# Shaping a minibinder against Ribonuclease PH

The target is Ribonuclease PH from Thermaceae: MLWAAVNPPPDTKSSRKDGRDALQMRPLKLELGYSAYAEGSALVELGLTRVLVTVSLTDGVPRHVSAKEGWLMAEYNLLPRSTKERKERERQKLSGRTAEIQRFMGRAFRAALDLSLLPNKTVIIDADVLQADGGTRVASLLGGYAALYAALDRLVMMGKIDEWPLSEFAAISLGWFGEERILLDLTHQEDESAWADLTVVATKEGDVIEVHGGGEGRPVPQAIYRRMLETGLSQVPELIKNVHAQLRKPLS

The starting minibinder is: MENLTPEEKEERARLRKLVMKKMEGHTVSQRIKFLEEKVQQAEDAGNLKHADLLREIWEEAMEERARQ

Predicted complex (target, then binder):
């Protein structure tokens, strides 16, 4: 009796306002080639969250960087009306949250992209959030992966690279709502009520690139944290398959 | 082609593998059409070594279609 009260099974049928099961992701759509100018681009839809990601490839690296390797920058921004209340455009000084997300993206992409295979090239990944309904980190990473994949595929087809430099990876988020209630892929409204959230970034092989998150003003029980991590990691391979199914297009 | 160094031959072989992987899951006719476009693009850009590689792959696809 007491053990069951402390460790109930996950509620896979929990009532979510959008009708999803506990471990169900929102619909993911990737529209490739959204920008005519960028070397790669993707419009990401994850439920109501919408992010435009572009990848720009230019020759050259900063003067302090060896030209025998490449260089990568990630930028992230919320458009003023991406939120329910208009948010002032960030111009010169980034908010702490924007800066943190940019560093998070940069770490993830640098872990997945072998820059030694892109000598004397700069990769700039720009994520612009058009509509924020939770999971903008996840959407930005998934869109950036897709846009980067397309840009690199273009280099292969042009004969400019002969080794594939990008590891397959995906990101997924979860929230904890007390007791054993863990939900995958939170909307903004759900995120407001979460006791903890976690974003997991991992390769196709299951190697961890990044884990970000924690309790909302409280510690997370060790067993719950382990369960969130294991749950997130378990979902990554199927998400990668979904992304790659959308990367398969008529040859162009 | 006769002027490729051993390193250039290795690079060409790796590139060939990537191009073939890009075309996985497509019919032989789809691959032929794609390669014709990419050969033309490489020739227009003056990238004759790459055009030759793509043409070799195109010839293999044409032979494959002839066997079907």
């Amino acid at each position: 009796m007491l053990w069951a009260a402390v460790n109930p099974p996950p509620d896979t049928k929990s009532s979510r306002k959008d009708g999803r099961d506990a471990l169900q992701m929102r619909p993911l759509k990737l529209e490739l080639g959204y920008s005519a100018y960028a070397e790669g681009s993707a419009l990401v839809e994850l439920g109501l969250t919408r992010v435009l990601v572009t990848v720009s490839l230019t020759d050259g690296v900063p003067r302090h960087v060896s030209a025998k390797e490449g260089w990568l920058m990630a930028e992230y921004n919320l458009l003023p009306r991406s939120t329910k209340e208009r948010k002032e455009r960030e111009r010169q000084k980034l908010s702490g949250r924007t800066a943190e997300i940019q560093r998070f993206m940069g770490r993830a992409f640098r872990a997945a992209l072998d820059l030694s295979l892109l000598p004397n090239k700069t990769v700039i990944i720009d994520a612009d959030v058009l509509q924020a309904d939770g999971g903008t980190r996840v959407a930005s990473l998934l869109g950036g992966y897709a846009a980067l994949y397309a840009a690199l595929d273009r280099l292969v087809m042009m004969g400019k690279i002969d080794e594939w430099p990008l590891s397959e990876f995906a990101a997924i988020s979860l929230g904890w709502f007390g007791e054993e209630r863990i939900l995958l892929d939170l909307t903004h409204q759900e995120d407001e009520s979460a006791w903890a959230d976690l974003t997991v970034v991992a390769t196709k092989e299951g190697d961890v690139i990044e884990v970000h998150g924690g309790g909302e003003g409280r510690p997370v029980p060790q067993a719950i944290y382990r369960r969130m991590l294991e749950t997130g990691l378990s979902q990554v391979p199927e998400l990668i398959k979904n992304v790659h199914a959308q990367l398969r297009k008529p040859l162009s | 082609m006769e002027n490729l160094t051993p390193e250039e031959k290795e690079e060409r072989a790796r590139l060939r593998k990537l191009v073939m992987k890009k075309m996985e899951g497509h019919t032989v006719s789809q691959r032929i059409k794609f390669l014709e476009e990419k050969v033309q693009q490489a020739e227009d850009a003056g990238n004759l070594k790459h055009a030759d590689l793509l043409r070799e792959i195109w010839e293999e696809a044409m032979e494959e279609r002839a066997r079907q």

All structures here are computational predictions, and each outcome is calculated from the modelled interface rather than measured.

## The binder's three helices

What happens when the binder takes R14H and L18K in its first helix and H50Y in its third? The starting design has no reliable placement on the target, so the old residues have no clear partners.

Prediction: The candidate ranks worse than the start. Its placement is also uncertain, leaving no contacts to explain the result.

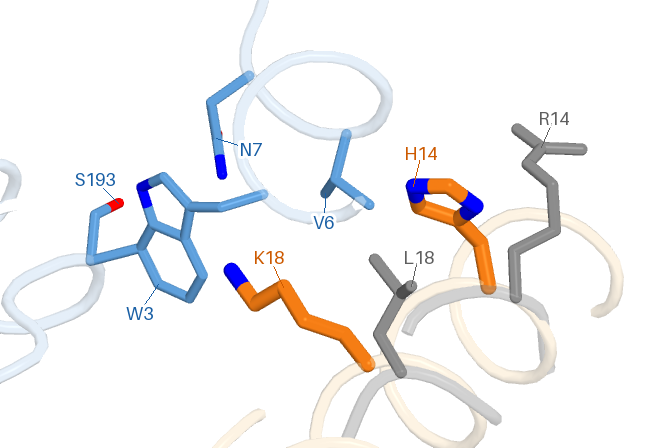
Binder changes L18K and R14H near target W3, V6, N7 and S193, with the old binder overlaid on the new placement, old side chains in gray, new ones in orange and target residues in blue. Here and below, any dashes link polar atoms that lie close in one sampled model; a bond that most other predictions lack is treated as absent in the text.

What about H50V alone, which trades the starting binder's polar histidine for a small, branched hydrocarbon?

Prediction: The effect is negative. The binder still has no well-defined position, so the cause is unclear.

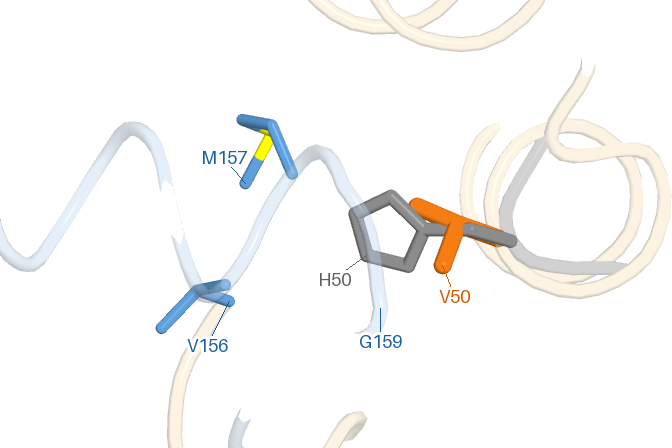
Binder change H50V near target V156, M157 and G159, with the old binder overlaid on the new placement.

How does the start respond to L15Y, which puts an aromatic ring on its first helix?

Prediction: This is a poorer predicted binder, again without trustworthy contacts to interpret.

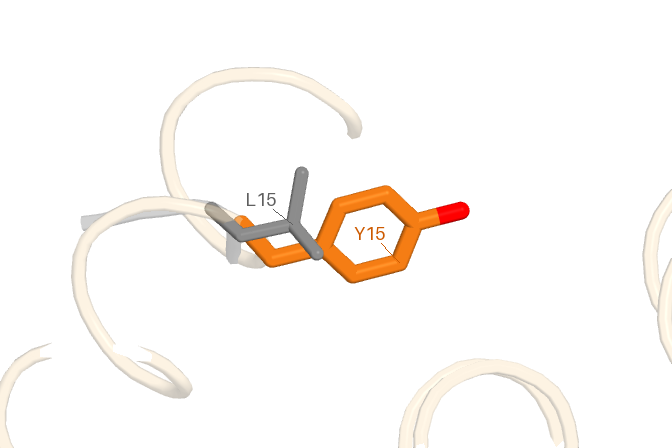
Binder change L15Y, with the old binder overlaid on the new placement and no target residue close enough to draw.

What do E8Q, V19I and E37Q do together? They remove negative charge from the binder's first and second helices and slightly enlarge a hydrophobic side chain.

Prediction: They rank worse than the start. How this candidate meets the target remains unresolved.

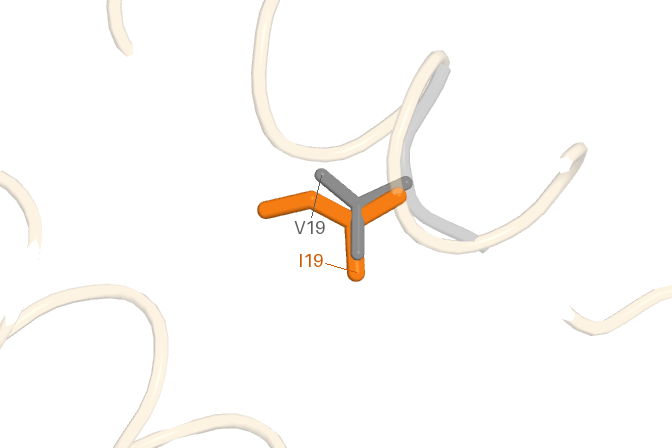
Binder change V19I, with the old binder overlaid on the new placement and no target residue within drawing range.

## The first helix and its neighbours

Does it matter which positive side chain sits at binder position 22? K22R replaces a first-helix lysine whose partners cannot be assigned.

Prediction: The candidate ranks better and becomes the best design so far. The binder now has a well-defined position, with R22 forming a salt bridge to target D153 and resting against target M157. Arginine's broad, flat tip may be better suited than lysine's amine to pairing with the acid while covering the methionine on the same target helix.

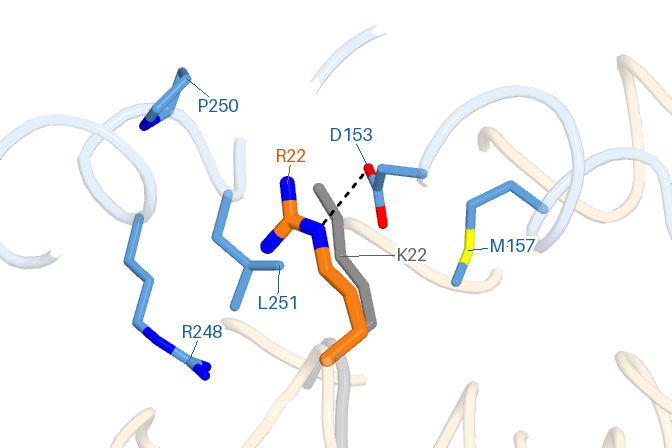
Binder change K22R with target D153, M157, R248, P250 and L251.

With R22 carried forward, what follows from L18V and K21W? Binder L18 lies against target V156, D162 and E163, while binder K21 has no consistent partner.

Prediction: The pair is expected to destabilize the complex greatly. The binder can no longer be placed reliably. Valine may be too short to fill leucine's place and is less comfortable in a helix, but the bulky tryptophan could also be responsible.

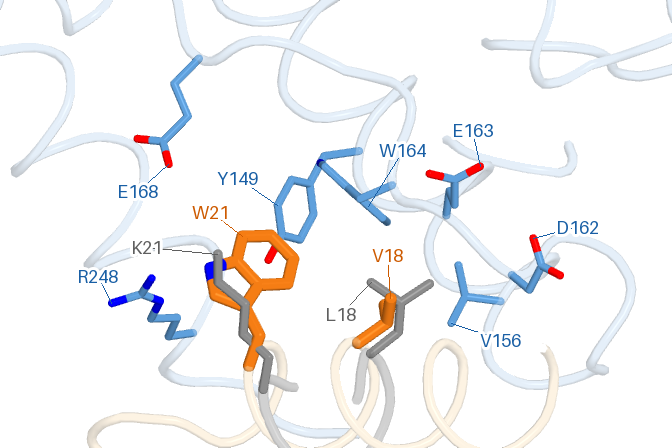
Binder changes L18V and K21W with target residues including V156, D162, E163 and W164.

What if rings replace two first-helix arginines, through R14H and R22Y? Binder R14 makes a salt bridge with target D162 and touches E163, while binder R22 engages target D153 and M157.

Prediction: This candidate ranks far worse, and its position on the target becomes uncertain. Neither tyrosine nor the mostly neutral histidine offers arginine's positive charge, so lost pairing with the target's aspartates is a plausible cause.

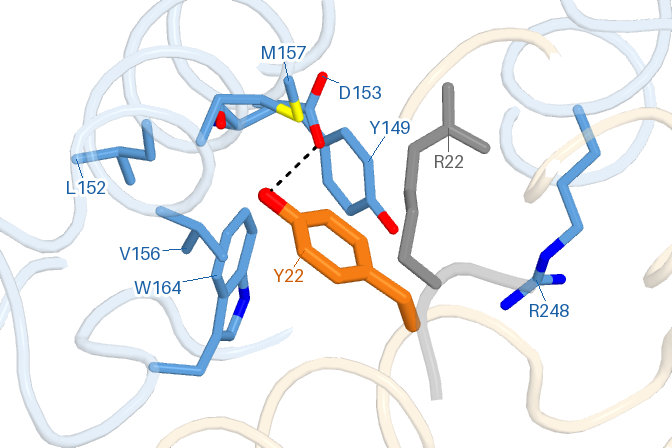
Binder change R22Y with target residues including Y149, D153, M157 and R248.

How do L15Y, E24D and F34W fare together? Binder L15 touches target V156, G159 and D162. In the binder's loop, E24 has no lasting contact, and on its second helix F34 leans on target M157 and L251.

Prediction: The effect is strongly negative, and no dependable arrangement of the complex emerges. The larger rings may crowd the contact surface, though the three changes cannot be separated.

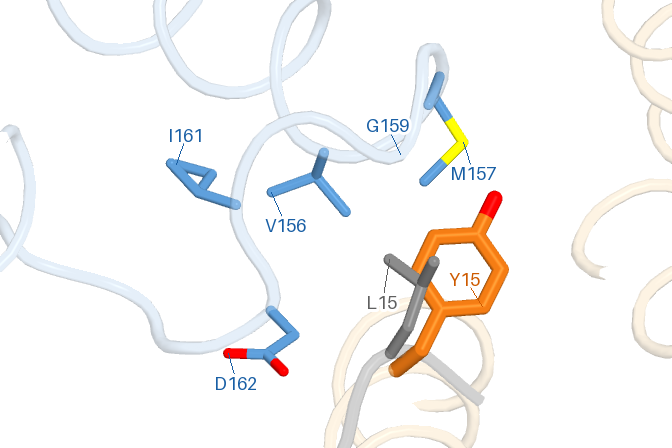
Binder change L15Y with target V156, M157, G159, I161 and D162.

What comes of H26M, Q30F and F34I, in the binder's loop and second helix? All three old residues reach target L251, Q30 only faintly, and binder F34 also meets target M157.

Prediction: The result is a much poorer predicted binder, with no settled placement to show why. Replacing polar groups with greasy ones near a target leucine does not seem to guarantee a fit.

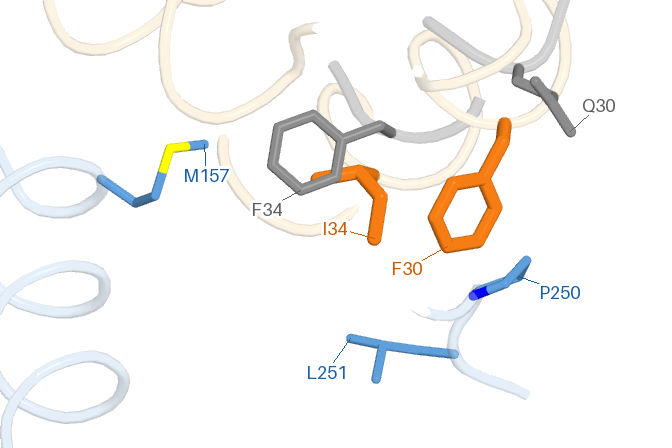
Binder changes F34I and Q30F with target M157, P250 and L251.

And what about polar replacements, L18Q and F34N? Binder L18 covers target V156, D162 and E163, while binder F34 covers target M157 and L251.

Prediction: The pair ranks far worse, so the design carrying only K22R stays ahead. The docking is again uncertain. Amides probably make poor substitutes against hydrophobic side chains, because burying them costs hydrogen bonds to water.

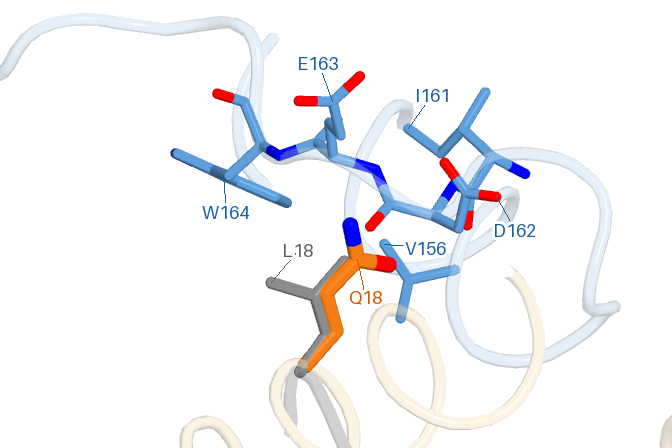
Binder change L18Q near target V156, I161, D162, E163 and W164, with the candidate overlaid on the earlier design's placement.

## Facing the target's loop and tail

What is the effect of Q41E with H50F? Binder Q41, on the second helix, has no regular target partner. Binder H50 sits against target M157, M158 and G159 and hydrogen bonds to the backbone of M157 and G159.

Prediction: The pair is expected to stabilize the complex, and both changes carry forward. F50 touches the same target residues without the hydrogen bonds, and E41 remains unengaged. A nonpolar ring may suit the methionines better than a partly buried histidine does, although E41 could contribute indirectly.

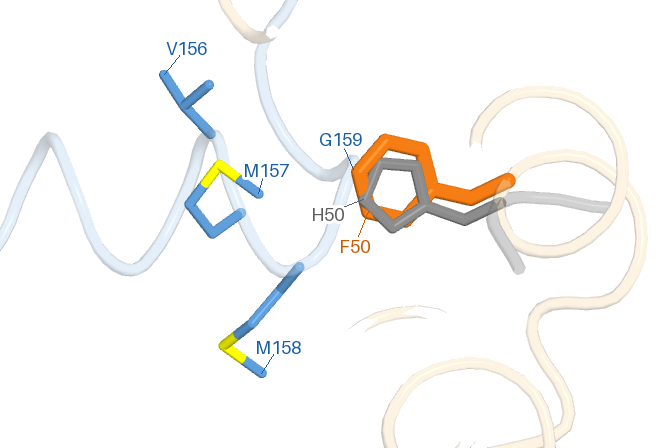
Binder change H50F with target V156, M157, M158 and G159.

How does H26Y alone affect this design? The histidine in the binder's loop rests on P250 and L251 in the target's tail.

Prediction: The candidate ranks worse. Y26 only grazes target R248, and binder M23 and F34 both lose touch with target L251. In this setting, the larger ring seems to disturb the packing of the tail while gaining little in return.

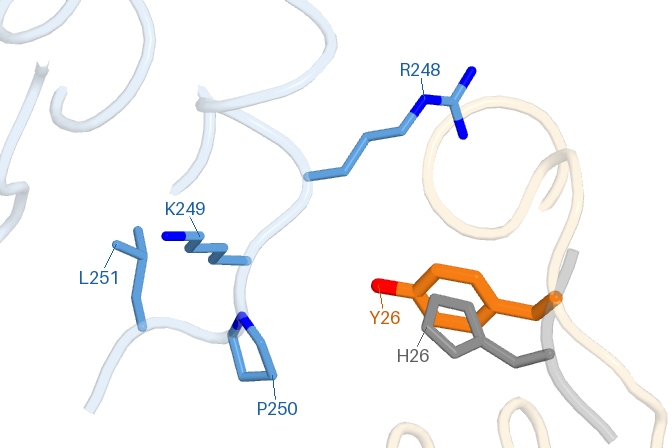
Binder change H26Y with target R248, K249, P250 and L251.

What happens when L15Y is paired with E37K? Binder L15 now contacts target G159 and D162, and binder E37 just brushes target L251.

Prediction: The effect is negative. Y15 hydrogen bonds to the backbone of target G159 and touches G159, I161 and D162, while K37 skims target S252. These added contacts do not explain the decline, but every candidate containing L15Y has ranked worse, which casts suspicion on the tyrosine.

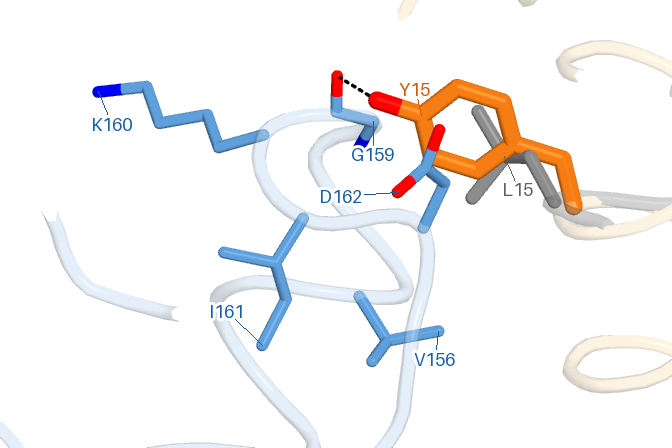
Binder change L15Y with target V156, G159, K160, I161 and D162.

What if E37K comes with E11H and V19I instead? On the binder's first helix, E11 lies against target D162, putting negative charges side by side, and V19 contacts target M157.

Prediction: This is a better predicted binder, and all three changes are kept. H11 hydrogen bonds to target D162 and stays packed against it, whereas I19 hardly reaches target M157 and K37 has no consistent partner. Replacing charge repulsion with a hydrogen bond is a likely explanation, though no candidate tests E11H alone.

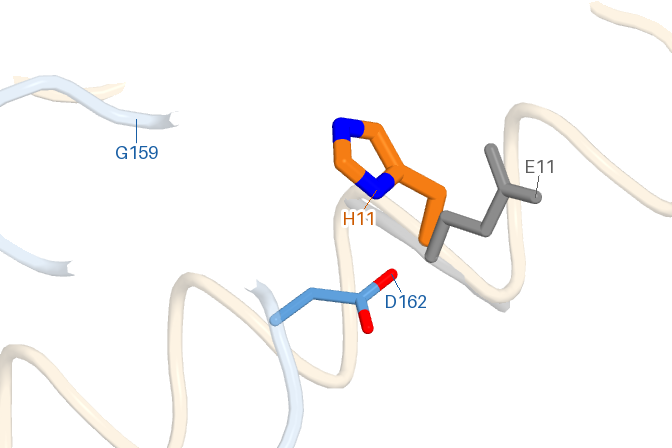
Binder change E11H with target G159 and D162.

How does a positive charge fare beside that same aspartate? L15R replaces the binder leucine that lies against target G159 and D162.

Prediction: It ranks far worse than the best design so far. R15 hydrogen bonds to the backbone of target G159 and touches D162, but forms no salt bridge. Taken with the tyrosine results, this suggests that position 15 needs a compact hydrophobic side chain more than an extra hydrogen bond.

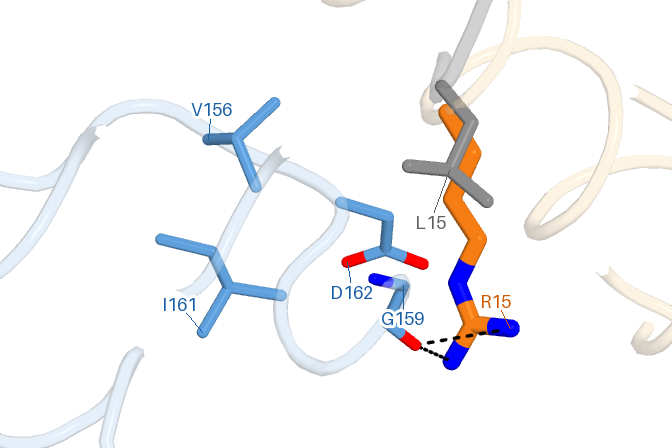
Binder change L15R with target V156, G159, I161 and D162.

## The binder's loops and third helix

What do H26Y and F50S do in combination? Binder H26 currently rests on target L251, and binder F50 spans target M157, M158 and G159.

Prediction: The candidate ranks far better, and both changes carry forward. S50 hydrogen bonds to the backbone of target M158 and G159 while still touching M158. Y26 hydrogen bonds to the backbone of target R248 and lies against P250.

The first helix adjusts too. Binder H11 gains a hydrogen bond to the backbone of target G159, and binder L15 and I19 settle against target V156 and M157, respectively. Binder R22 is no longer near the like charge of target K249, while binder R14 and M23 lose their respective contacts with target E163 and L251.

Since H26Y alone ranks worse in an earlier design, the small serine may let the binder sit in a way that suits tyrosine. That remains an inference, as F50S is never tested alone and other positions have changed in between.

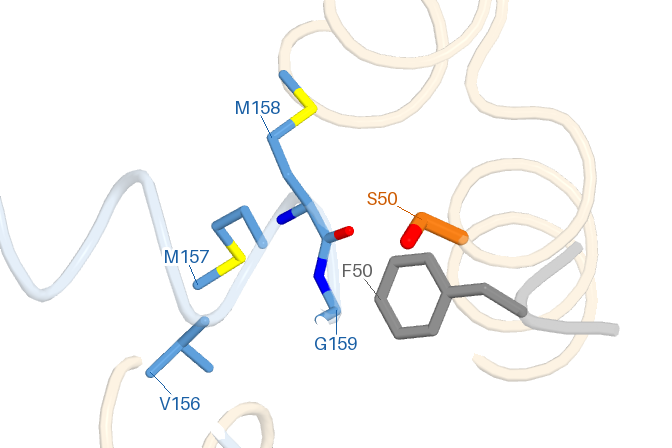
Binder change F50S with target V156, M157, M158 and G159.

What follows from N47H and S50W? N47, in the loop before the binder's third helix, touches target M158 and hydrogen bonds to its backbone. Binder S50 bonds to the backbone of target M158 and G159.

Prediction: The pair is expected to destabilize the complex severely and is not kept. Both new rings touch target M158, and W50 also meets G159, but the backbone hydrogen bonds are gone. So is a more distant one, from the backbone of binder K21 to target R248. The larger side chains probably keep the binder from seating closely.

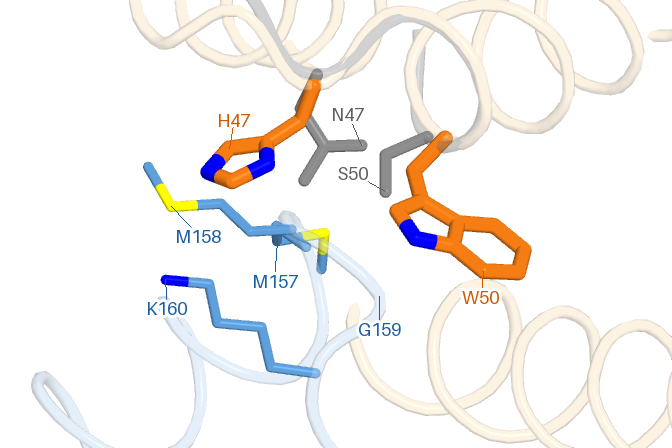
Binder changes S50W and N47H with target M157, M158, G159 and K160.

## The whole interface

The best design overall carries E11H, V19I, K22R, H26Y, E37K, Q41E and H50S. It ranks far better than the start, and its interface is predicted with confidence.

Its sequence is: MENLTPEEKEHRARLRKLIMKRMEGYTVSQRIKFLEKKVQEAEDAGNLKSADLLREIWEEAMEERARQ

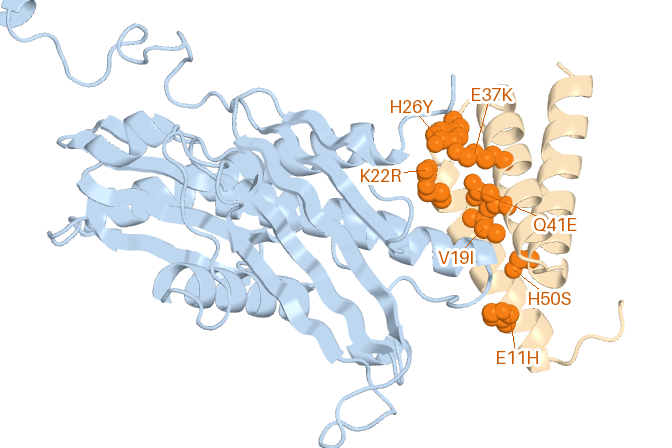
The final complex, with the target in pale blue, the binder in pale orange and side chains that differ from the start as orange spheres.

The predictions favor a binder that complements the target's acids and covers the hydrophobic patch beside them. That means arginines at binder positions 22 and 14, facing target D153 and D162 respectively, and probably a hydrogen-bonding residue such as histidine at 11. Binder L15 and L18 cover target V156, while binder I19 and F34 meet target M157. Single changes support R22 and L15 directly, whereas the other preferences rest on grouped changes.

Around that patch, the predictions favor polar side chains that reach the target's backbone. Binder N47 and S50 address the turn at target M158 and G159, and binder Y26 addresses the start of the tail at target R248, though tyrosine ranks well only in a design that also has S50.

They argue against tyrosine or arginine at binder position 15 and, less directly, against an acid at 11, polar residues at 18 and 34, and tryptophan at 50. This target appears to want paired charges around a snug hydrophobic centre, with backbone hydrogen bonds made by side chains that fit the available space.